A lysine on one helix of the target, a DUF1857 family protein from Psathyrellaceae, stood out in the binding site: it lay against aromatic rings of the starting minibinder and also hydrogen-bonded to its backbone.

Target sequence: MSKPSIACSRKVNPEGVPKLSAAQVWKGLTLKARDPVSFIPIAKSSEIIEDLGNTFTRRVVLGDNPPITEVIVQHEGAIIYFESPETGHKVTNILSYDENNELILTYCFANGIPGQKFTDQVPAPEVLNQSAGKSVEKTLEVIRRMVADGTIKEE

Starting binder sequence: DDSPMTEEEREEILERFEELLEEAKELIDEAIEGNDSPGGEAIEPFAEELLDELEDAFDEFTERLDAGDLSLDEAEAALAFVQLKEYFFLFS

Here is the predicted structure of the unmutated complex.
Amino acid sequence: MSKPSIACSRKVNPEGVPKLSAAQVWKGLTLKARDPVSFIPIAKSSEIIEDLGNTFTRRVVLGDNPPITEVIVQHEGAIIYFESPETGHKVTNILSYDENNELILTYCFANGIPGQKFTDQVPAPEVLNQSAGKSVEKTLEVIRRMVADGTIKEE
Amino acid sequence: DDSPMTEEEREEILERFEELLEEAKELIDEAIEGNDSPGGEAIEPFAEELLDELEDAFDEFTERLDAGDLSLDEAEAALAFVQLKEYFFLFS
Repeated sequence: MSKPSIACSRKVNPEGVPKLSAAQVWKGLTLKARDPVSFIPIAKSSEIIEDLGNTFTRRVVLGDNPPITEVIVQHEGAIIYFESPETGHKVTNILSYDENNELILTYCFANGIPGQKFTDQVPAPEVLNQSAGKSVEKTLEVIRRMVADGTIKEE
Repeated sequence: DDSPMTEEEREEILERFEELLEEAKELIDEAIEGNDSPGGEAIEPFAEELLDELEDAFDEFTERLDAGDLSLDEAEAALAFVQLKEYFFLFS
């Protein structure tokens, strides 16, 4: 039985928020990949245990759980792949443009949805989008704050 | 079989829902408490919205449970969905 997957997209620049450039979003995504503590509420610590530049491995402590190792592959300006050998889950971040050249951020959760523990019922994709899509929105808000306080210097 | 839950099943699943809510509130509060970094400030409105959503889910759950219009399978699905909402907030 295959494990469920979901992809969720959000506008980077909806009305009513400070505008972000592609360079700013990309910087924020790479900061999160390298050190998720500022972005992931339950993350207590993280460490880069192997660093080859656009490919690196991080070890993250989430709450009271054993550390999780993730192999991360970045494709400058466009895609970040995350793969966890321990769980088999795969996450992908995609920064793209829609048909009006407006920026879109997408999270893909493949080969199982984290947190789904022990039910045979999987919510419909549009229902899952309500929860998983909040992750995209949270990331963008952290990035907006980092731009505003000077942590992200790209323009 | 679409039989109503037994009284024992109703009591057990209500307790599990209450424990889940209490645990979620504690973890969410810990995640934002005293954190005045940009990350902490950014997530606080999301935490508030999630807590409101969890309370609404509990209210709907208890209303359907009291009305006898909630099967055990439906109750388990409601719990699983609450756990997914909590997970996406805390872990991503």

All structures and binding outcomes described here were computed, not measured. That lysine, Lys138, joined target Lys134, Glu137 and Glu141 in cradling Phe46 from the binder's second helix. The binder's third helix ran along the target loop spanning Ile113 to Pro123 and ended beside target Pro41 and Ile42. Each round applied substitutions to the parent sequence, the best binder up to that point.

Round 1 changed proline 38 to leucine and phenylalanine 91 to proline, with a large predicted loss. Binder Phe91 had rested against target Ile42 and Leu62, whereas Pro38 only grazed the target. The variant could not be placed reliably, but proline probably both removed hydrophobic packing and distorted the helix end.

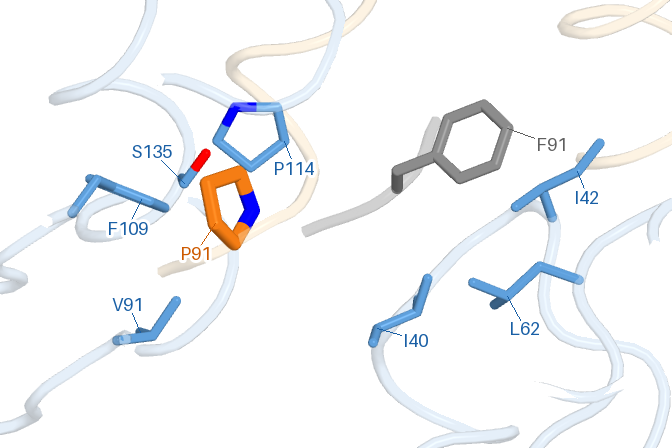
Phenylalanine 91 to proline, overlaid on the parent pose near target Ile42 and Leu62, with the old side chain gray, the new one orange and target residues blue. In every panel, a dashed line is a polar contact in that particular model; the description keeps to bonds found in a majority of the models.

In round 2, alanine 42 to aspartate and phenylalanine 46 to asparagine ranked far worse. Binder Asp42 formed a salt bridge with target Arg145 but gave up alanine's close packing, and Asn46 scarcely reached target Glu141. The new charge pair apparently could not replace the lost nonpolar contact.

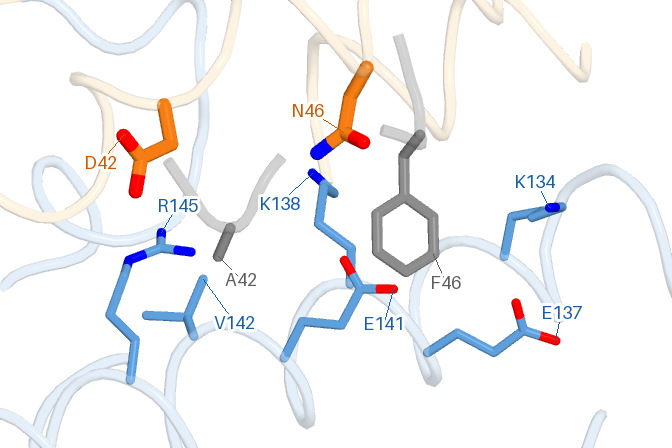
Phenylalanine 46 to asparagine and alanine 42 to aspartate, with target Lys138, Glu141 and Arg145.

Round 3 paired alanine 42 to leucine with tyrosine 87 to phenylalanine, and predicted affinity fell sharply. No dependable complex emerged. Binder Ala42 had fitted against target Glu141, Val142 and Arg145, so leucine may have crowded the helices, though its effect was not isolated.

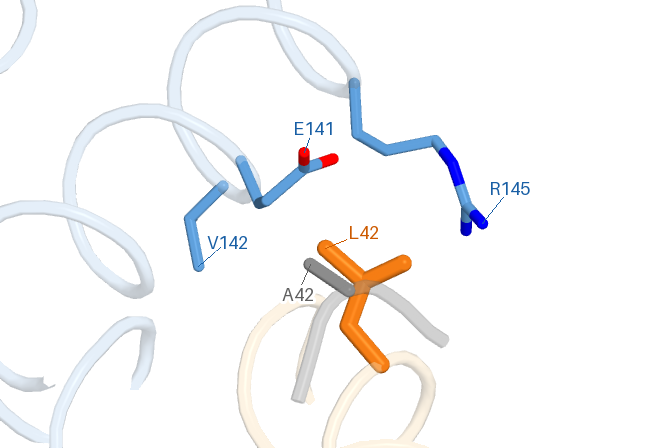
Alanine 42 to leucine beside target Glu141, Val142 and Arg145.

Alanine 31 to methionine and phenylalanine 46 to tyrosine, in round 4, were expected to hurt. Binder Met31 touched target Pro41, as alanine had. Tyr46 hydrogen-bonded to the backbone of target Glu137 but left Lys134, and binder Leu90 lost its packing against target Ile42. The added bond seemingly did not repay these losses.

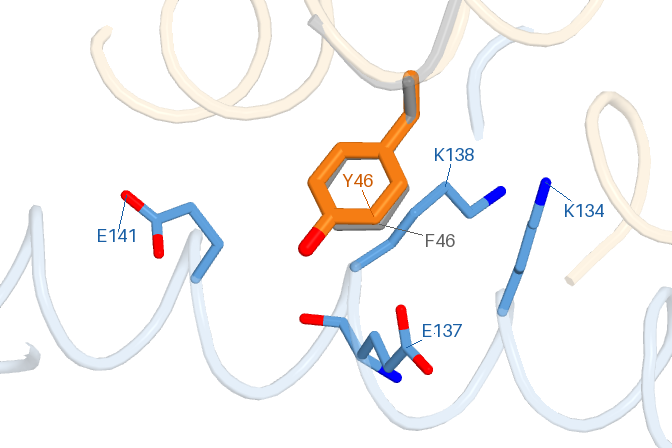
Phenylalanine 46 to tyrosine among target Lys134, Glu137, Lys138 and Glu141.

Round 5 combined phenylalanine 46 to tyrosine with glutamate 49 to methionine and ranked worse. The tyrosine packed against only Glu137 and Lys138 of the target, and neutral methionine could not keep glutamate's salt bridge to target Lys134. Both tyrosine variants covered less of the cradle, suggesting that the hydroxyl shifted the ring.

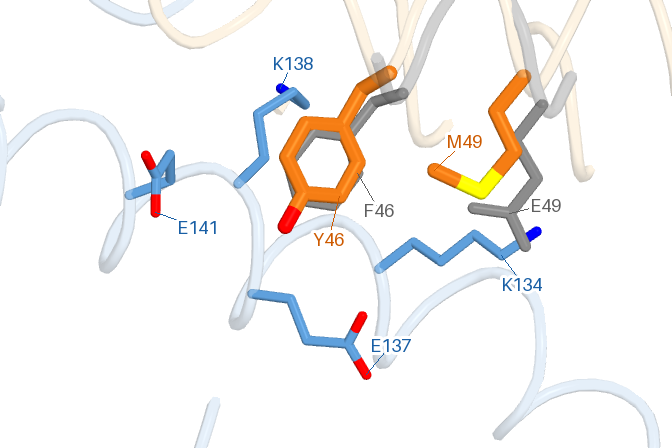
Phenylalanine 46 to tyrosine and glutamate 49 to methionine, with target Lys134, Glu137 and Lys138.

In round 6, isoleucine 43 to leucine and phenylalanine 88 to leucine left predicted binding about level and were not kept. Binder Leu88 still met target Ser131 and Ala132 but no longer reached Phe109 or Ile113. New packing, including binder Leu43 against target Lys138, may have compensated.

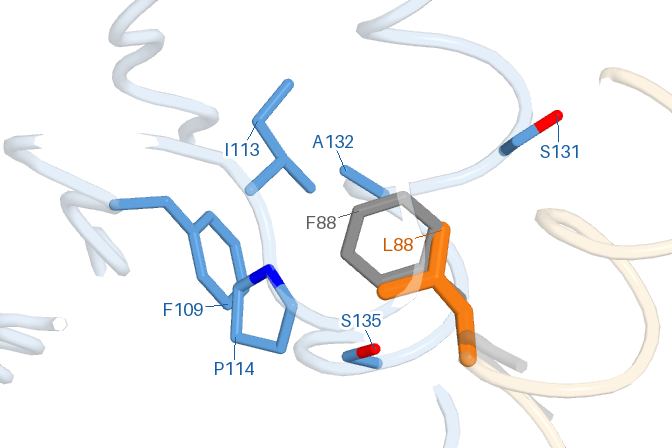
Phenylalanine 88 to leucine near target Phe109, Ile113, Ser131 and Ala132.

Round 7, glutamate 49 to phenylalanine with phenylalanine 89 to proline, was predicted to diminish binding greatly and gave no trustworthy pose. Binder Phe89 had contacted target Pro41 and Lys138, hydrogen-bonding to the lysine through its backbone. Proline, which lacks an amide hydrogen, plausibly disrupted that helical turn, while the other substitution removed a charge partner of target Lys134.

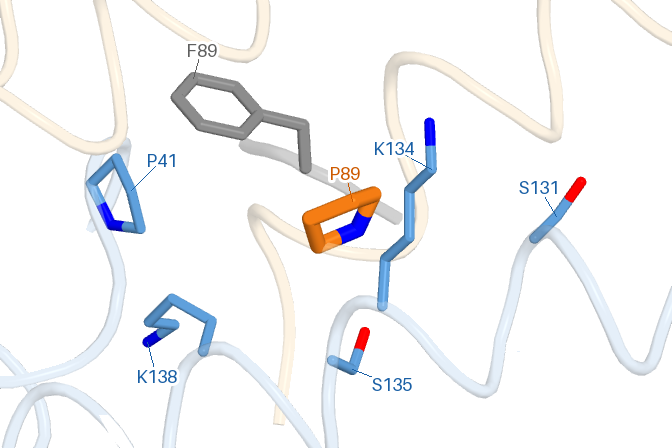
Phenylalanine 89 to proline near target Pro41, Ser135 and Lys138.

Round 8 changed alanine 77 to leucine and phenylalanine 81 to histidine, with a predicted gain, and both entered the parent sequence. Alanine had touched only target Gln121, whereas leucine extended to Val122 and Pro123. Binder His81 preserved the contacts with target Pro123 and Val127, and binder Leu84 gained target Leu128. Fuller coverage of the loop was a likely cause, although neither substitution was tested alone.

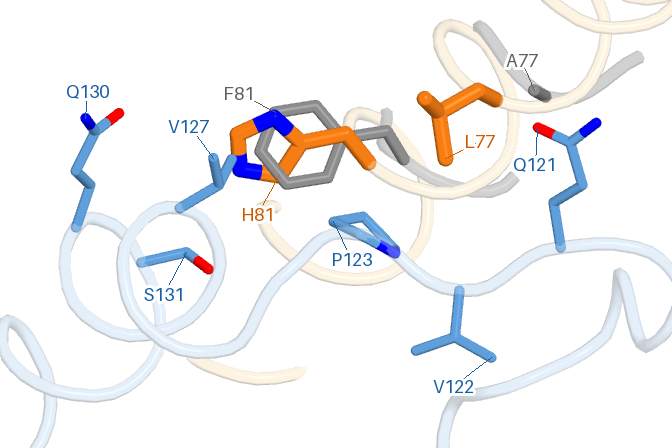
Alanine 77 to leucine and phenylalanine 81 to histidine, with target Gln121, Val122, Pro123 and Val127.

With asparagine 35 to aspartate and phenylalanine 46 to alanine in round 9, predicted affinity fell steeply. Binder Asp35 merely brushed target Val37, and Ala46 made no lasting contact. A methyl group was presumably too short to lie across the target's lysine and glutamate side chains, whose carbon stems offer a nonpolar surface despite their charged tips.

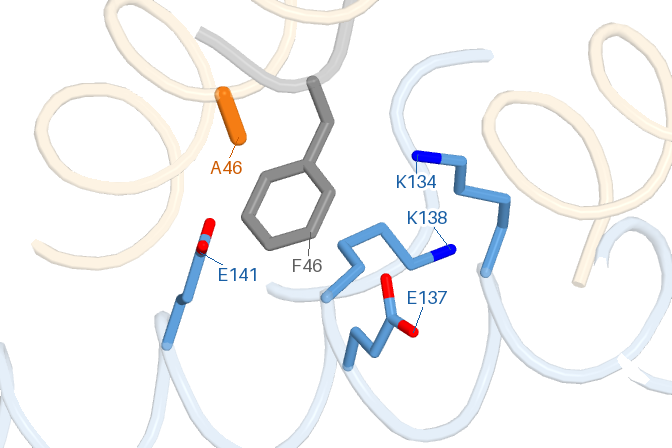
Phenylalanine 46 to alanine opposite target Lys134, Glu137, Lys138 and Glu141.

Round 10, leucine 77 to alanine with leucine 90 to phenylalanine, ranked worse. Binder Ala77 lost target Val122 and Pro123. Binder Phe90 still leaned on target Ile42, but without leucine's backbone-to-backbone hydrogen bond. Either loss could have been responsible.

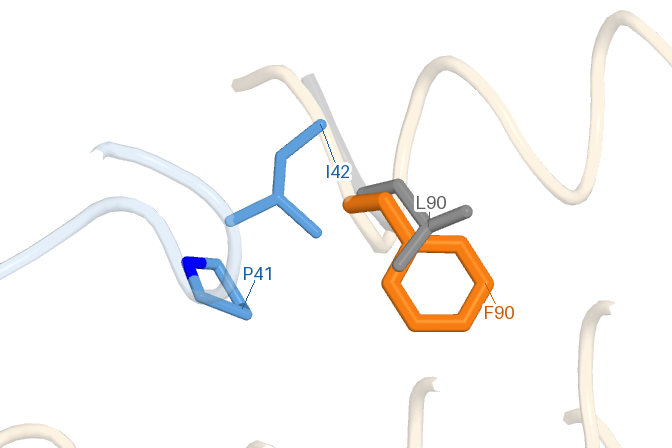
Leucine 90 to phenylalanine beside target Pro41 and Ile42.

Glutamate 49 to proline and glutamate 53 to proline brought a large predicted loss in round 11. Both glutamates had formed salt bridges with target Lys134. No credible arrangement was found for the variant, probably because prolines a turn apart broke the binder's second helix.

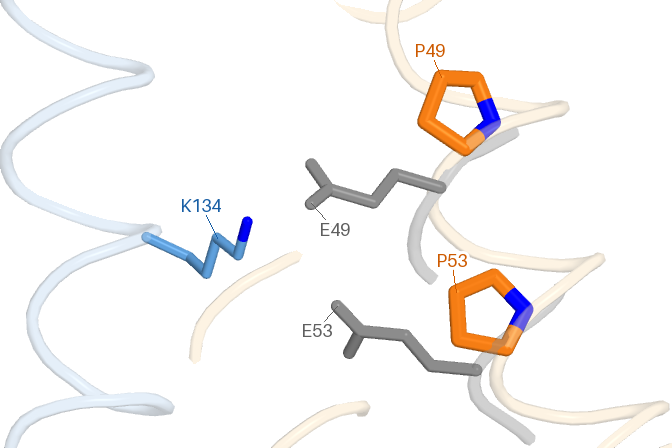
Glutamate 49 to proline and glutamate 53 to proline, with target Lys134.

Round 12 changed glutamate 49 to alanine and tyrosine 87 to phenylalanine and ranked about the same, so the parent sequence stood. Binder Phe87 retained target Pro114 and Gly115 and added Ile113, while binder Ala49 lost the salt bridge. That bridge appeared dispensable, perhaps because binder Glu53 also paired with target Lys134, or because the new packing offset its loss.

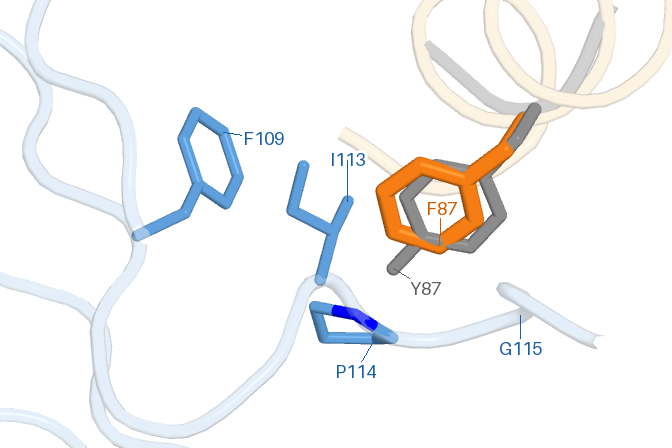
Tyrosine 87 to phenylalanine near target Ile113, Pro114 and Gly115.

In round 13, alanine 42 to proline and leucine 77 to threonine were expected to hurt. The proline kept alanine's contacts, though it may have strained the helix. Binder Thr77 hydrogen-bonded to target Gln121 but surrendered leucine's packing along the loop, plausibly a poor exchange.

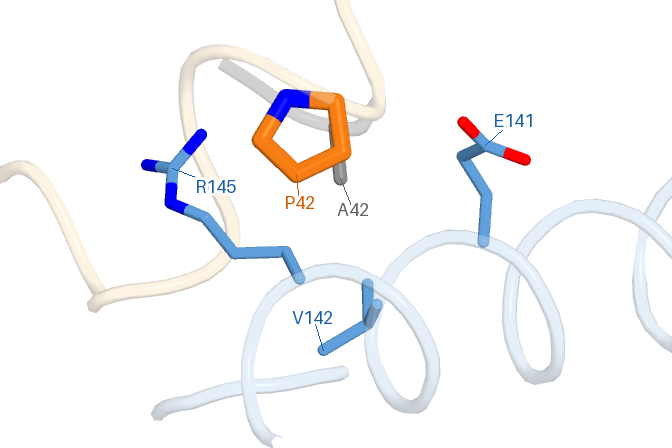
Alanine 42 to proline beside target Glu141, Val142 and Arg145.

Round 14 introduced phenylalanine 46 to isoleucine and leucine 90 to glutamate, and ranked far worse. With no reliable structure, only the old contacts offered clues. Branched isoleucine may have suited the ring's cradle poorly, and glutamate would have put a charge against the target's hydrophobic Ile42.

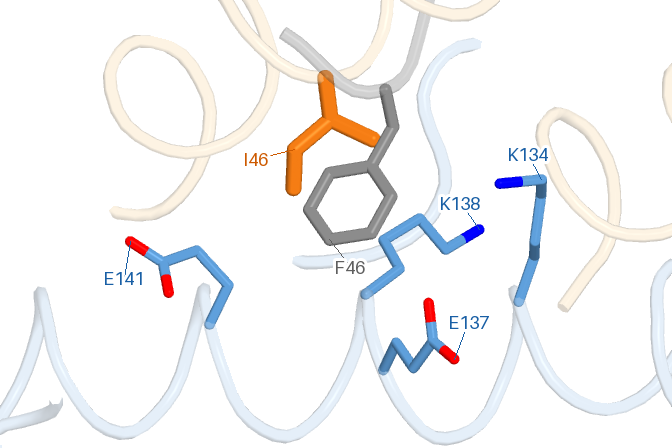
Phenylalanine 46 to isoleucine with target Lys134, Glu137, Lys138 and Glu141.

Phenylalanine 46 to glutamine and glutamate 49 to lysine, in round 15, were predicted to diminish binding severely. Binder Gln46 reached target Lys138 and Glu141 but not Lys134 or Glu137. Binder Lys49 found no stable partner and may have repelled target Lys134. Some third-helix contacts also disappeared.

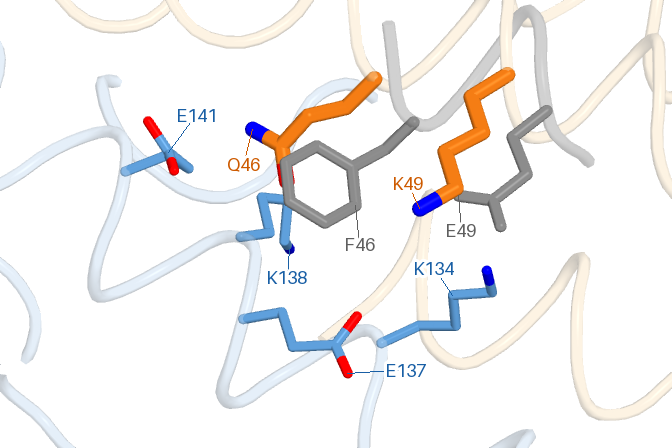
Phenylalanine 46 to glutamine and glutamate 49 to lysine, with target Lys134, Lys138 and Glu141.

Round 16 paired leucine 20 to valine with serine 92 to valine, and predicted affinity rose, so both joined the parent sequence. Binder Ser92 had hydrogen-bonded to target Ser135 and Lys138. Valine instead nestled against target Tyr107, Phe109 and Ser135, its backbone bonding to target Lys32. Covering those aromatic rings offered the readiest explanation, but binder position 20, which made no persistent target contact, might have contributed through the fold.

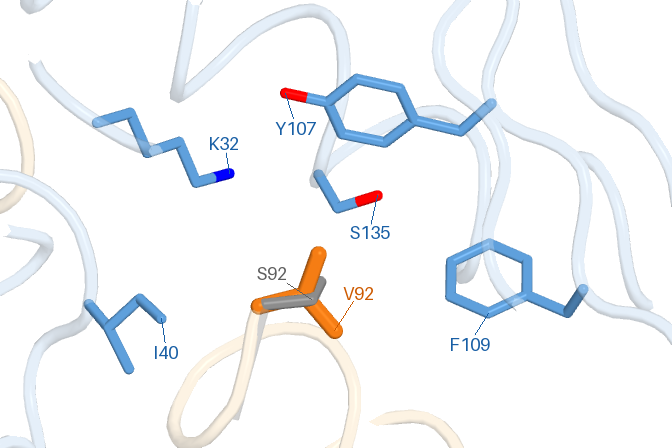
Serine 92 to valine among target Lys32, Tyr107, Phe109 and Ser135.

In round 17, alanine 42 to leucine and alanine 80 to glutamine produced a large predicted loss. Binder Gln80 gained a hydrogen bond to the backbone of target Lys117 and packing against Phe118 and Pro123. However, binder Leu42 traded target Glu141 for Arg145, and nearby Ile43 and Phe46 lost target Lys138 and Lys134, respectively. As in round 3, bulk at position 42 may have wedged the helices apart.

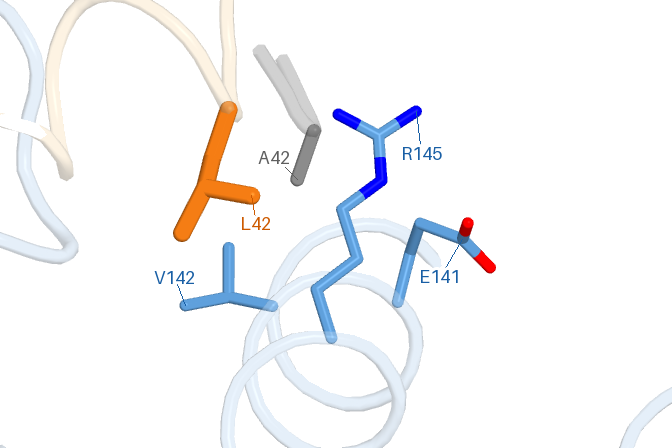
Alanine 42 to leucine facing target Glu141, Val142 and Arg145.

Round 18, phenylalanine 46 to leucine with leucine 77 to phenylalanine, ranked worse. Binder Leu46 kept only target Lys138 and Glu141, and binder Phe77 abandoned the loop for target Val127. Hydrophobicity without the matching shape appeared insufficient.

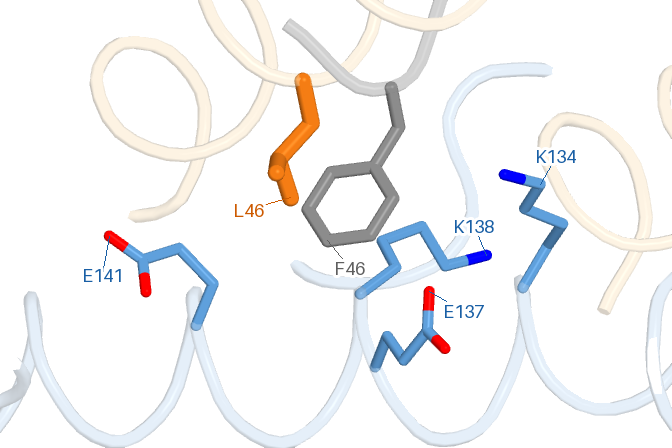
Phenylalanine 46 to leucine near target Lys134, Glu137, Lys138 and Glu141.

The best design came from round 16 and ranked far better than the start. It carried leucine 20 to valine, alanine 77 to leucine, phenylalanine 81 to histidine and serine 92 to valine.

Final binder sequence: DDSPMTEEEREEILERFEEVLEEAKELIDEAIEGNDSPGGEAIEPFAEELLDELEDAFDEFTERLDAGDLSLDEAELALAHVQLKEYFFLFV

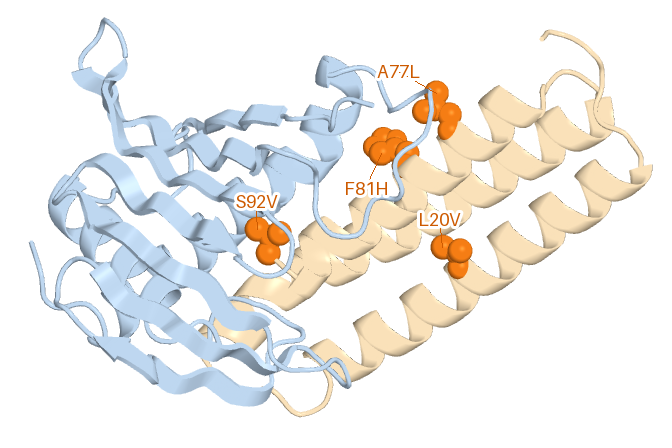
The final complex, with the target pale blue, the binder pale orange and side chains that differ from the start as orange spheres.

Against this target, the predictions favored closely fitted nonpolar contacts, although paired substitutions left each position's share an inference. On the binder's second helix, that meant a small alanine at 42 facing target Val142 and phenylalanine at 46 across the cradle around target Lys138, with a glutamate near target Lys134 in a supporting role. On the third helix, they favored leucine at 77 together with histidine at 81 around target Pro123, and accepted either tyrosine or phenylalanine at 87. At the binder's tip, they favored hydrophobic side chains from 88 to 91, a backbone hydrogen bond from Leu90 to target Ile42, and valine at 92 against target Tyr107 and Phe109. They disfavored prolines in the contacting helices, bulk or charge at 42, every tested replacement of Phe46, and new polar bonds gained at the cost of existing packing.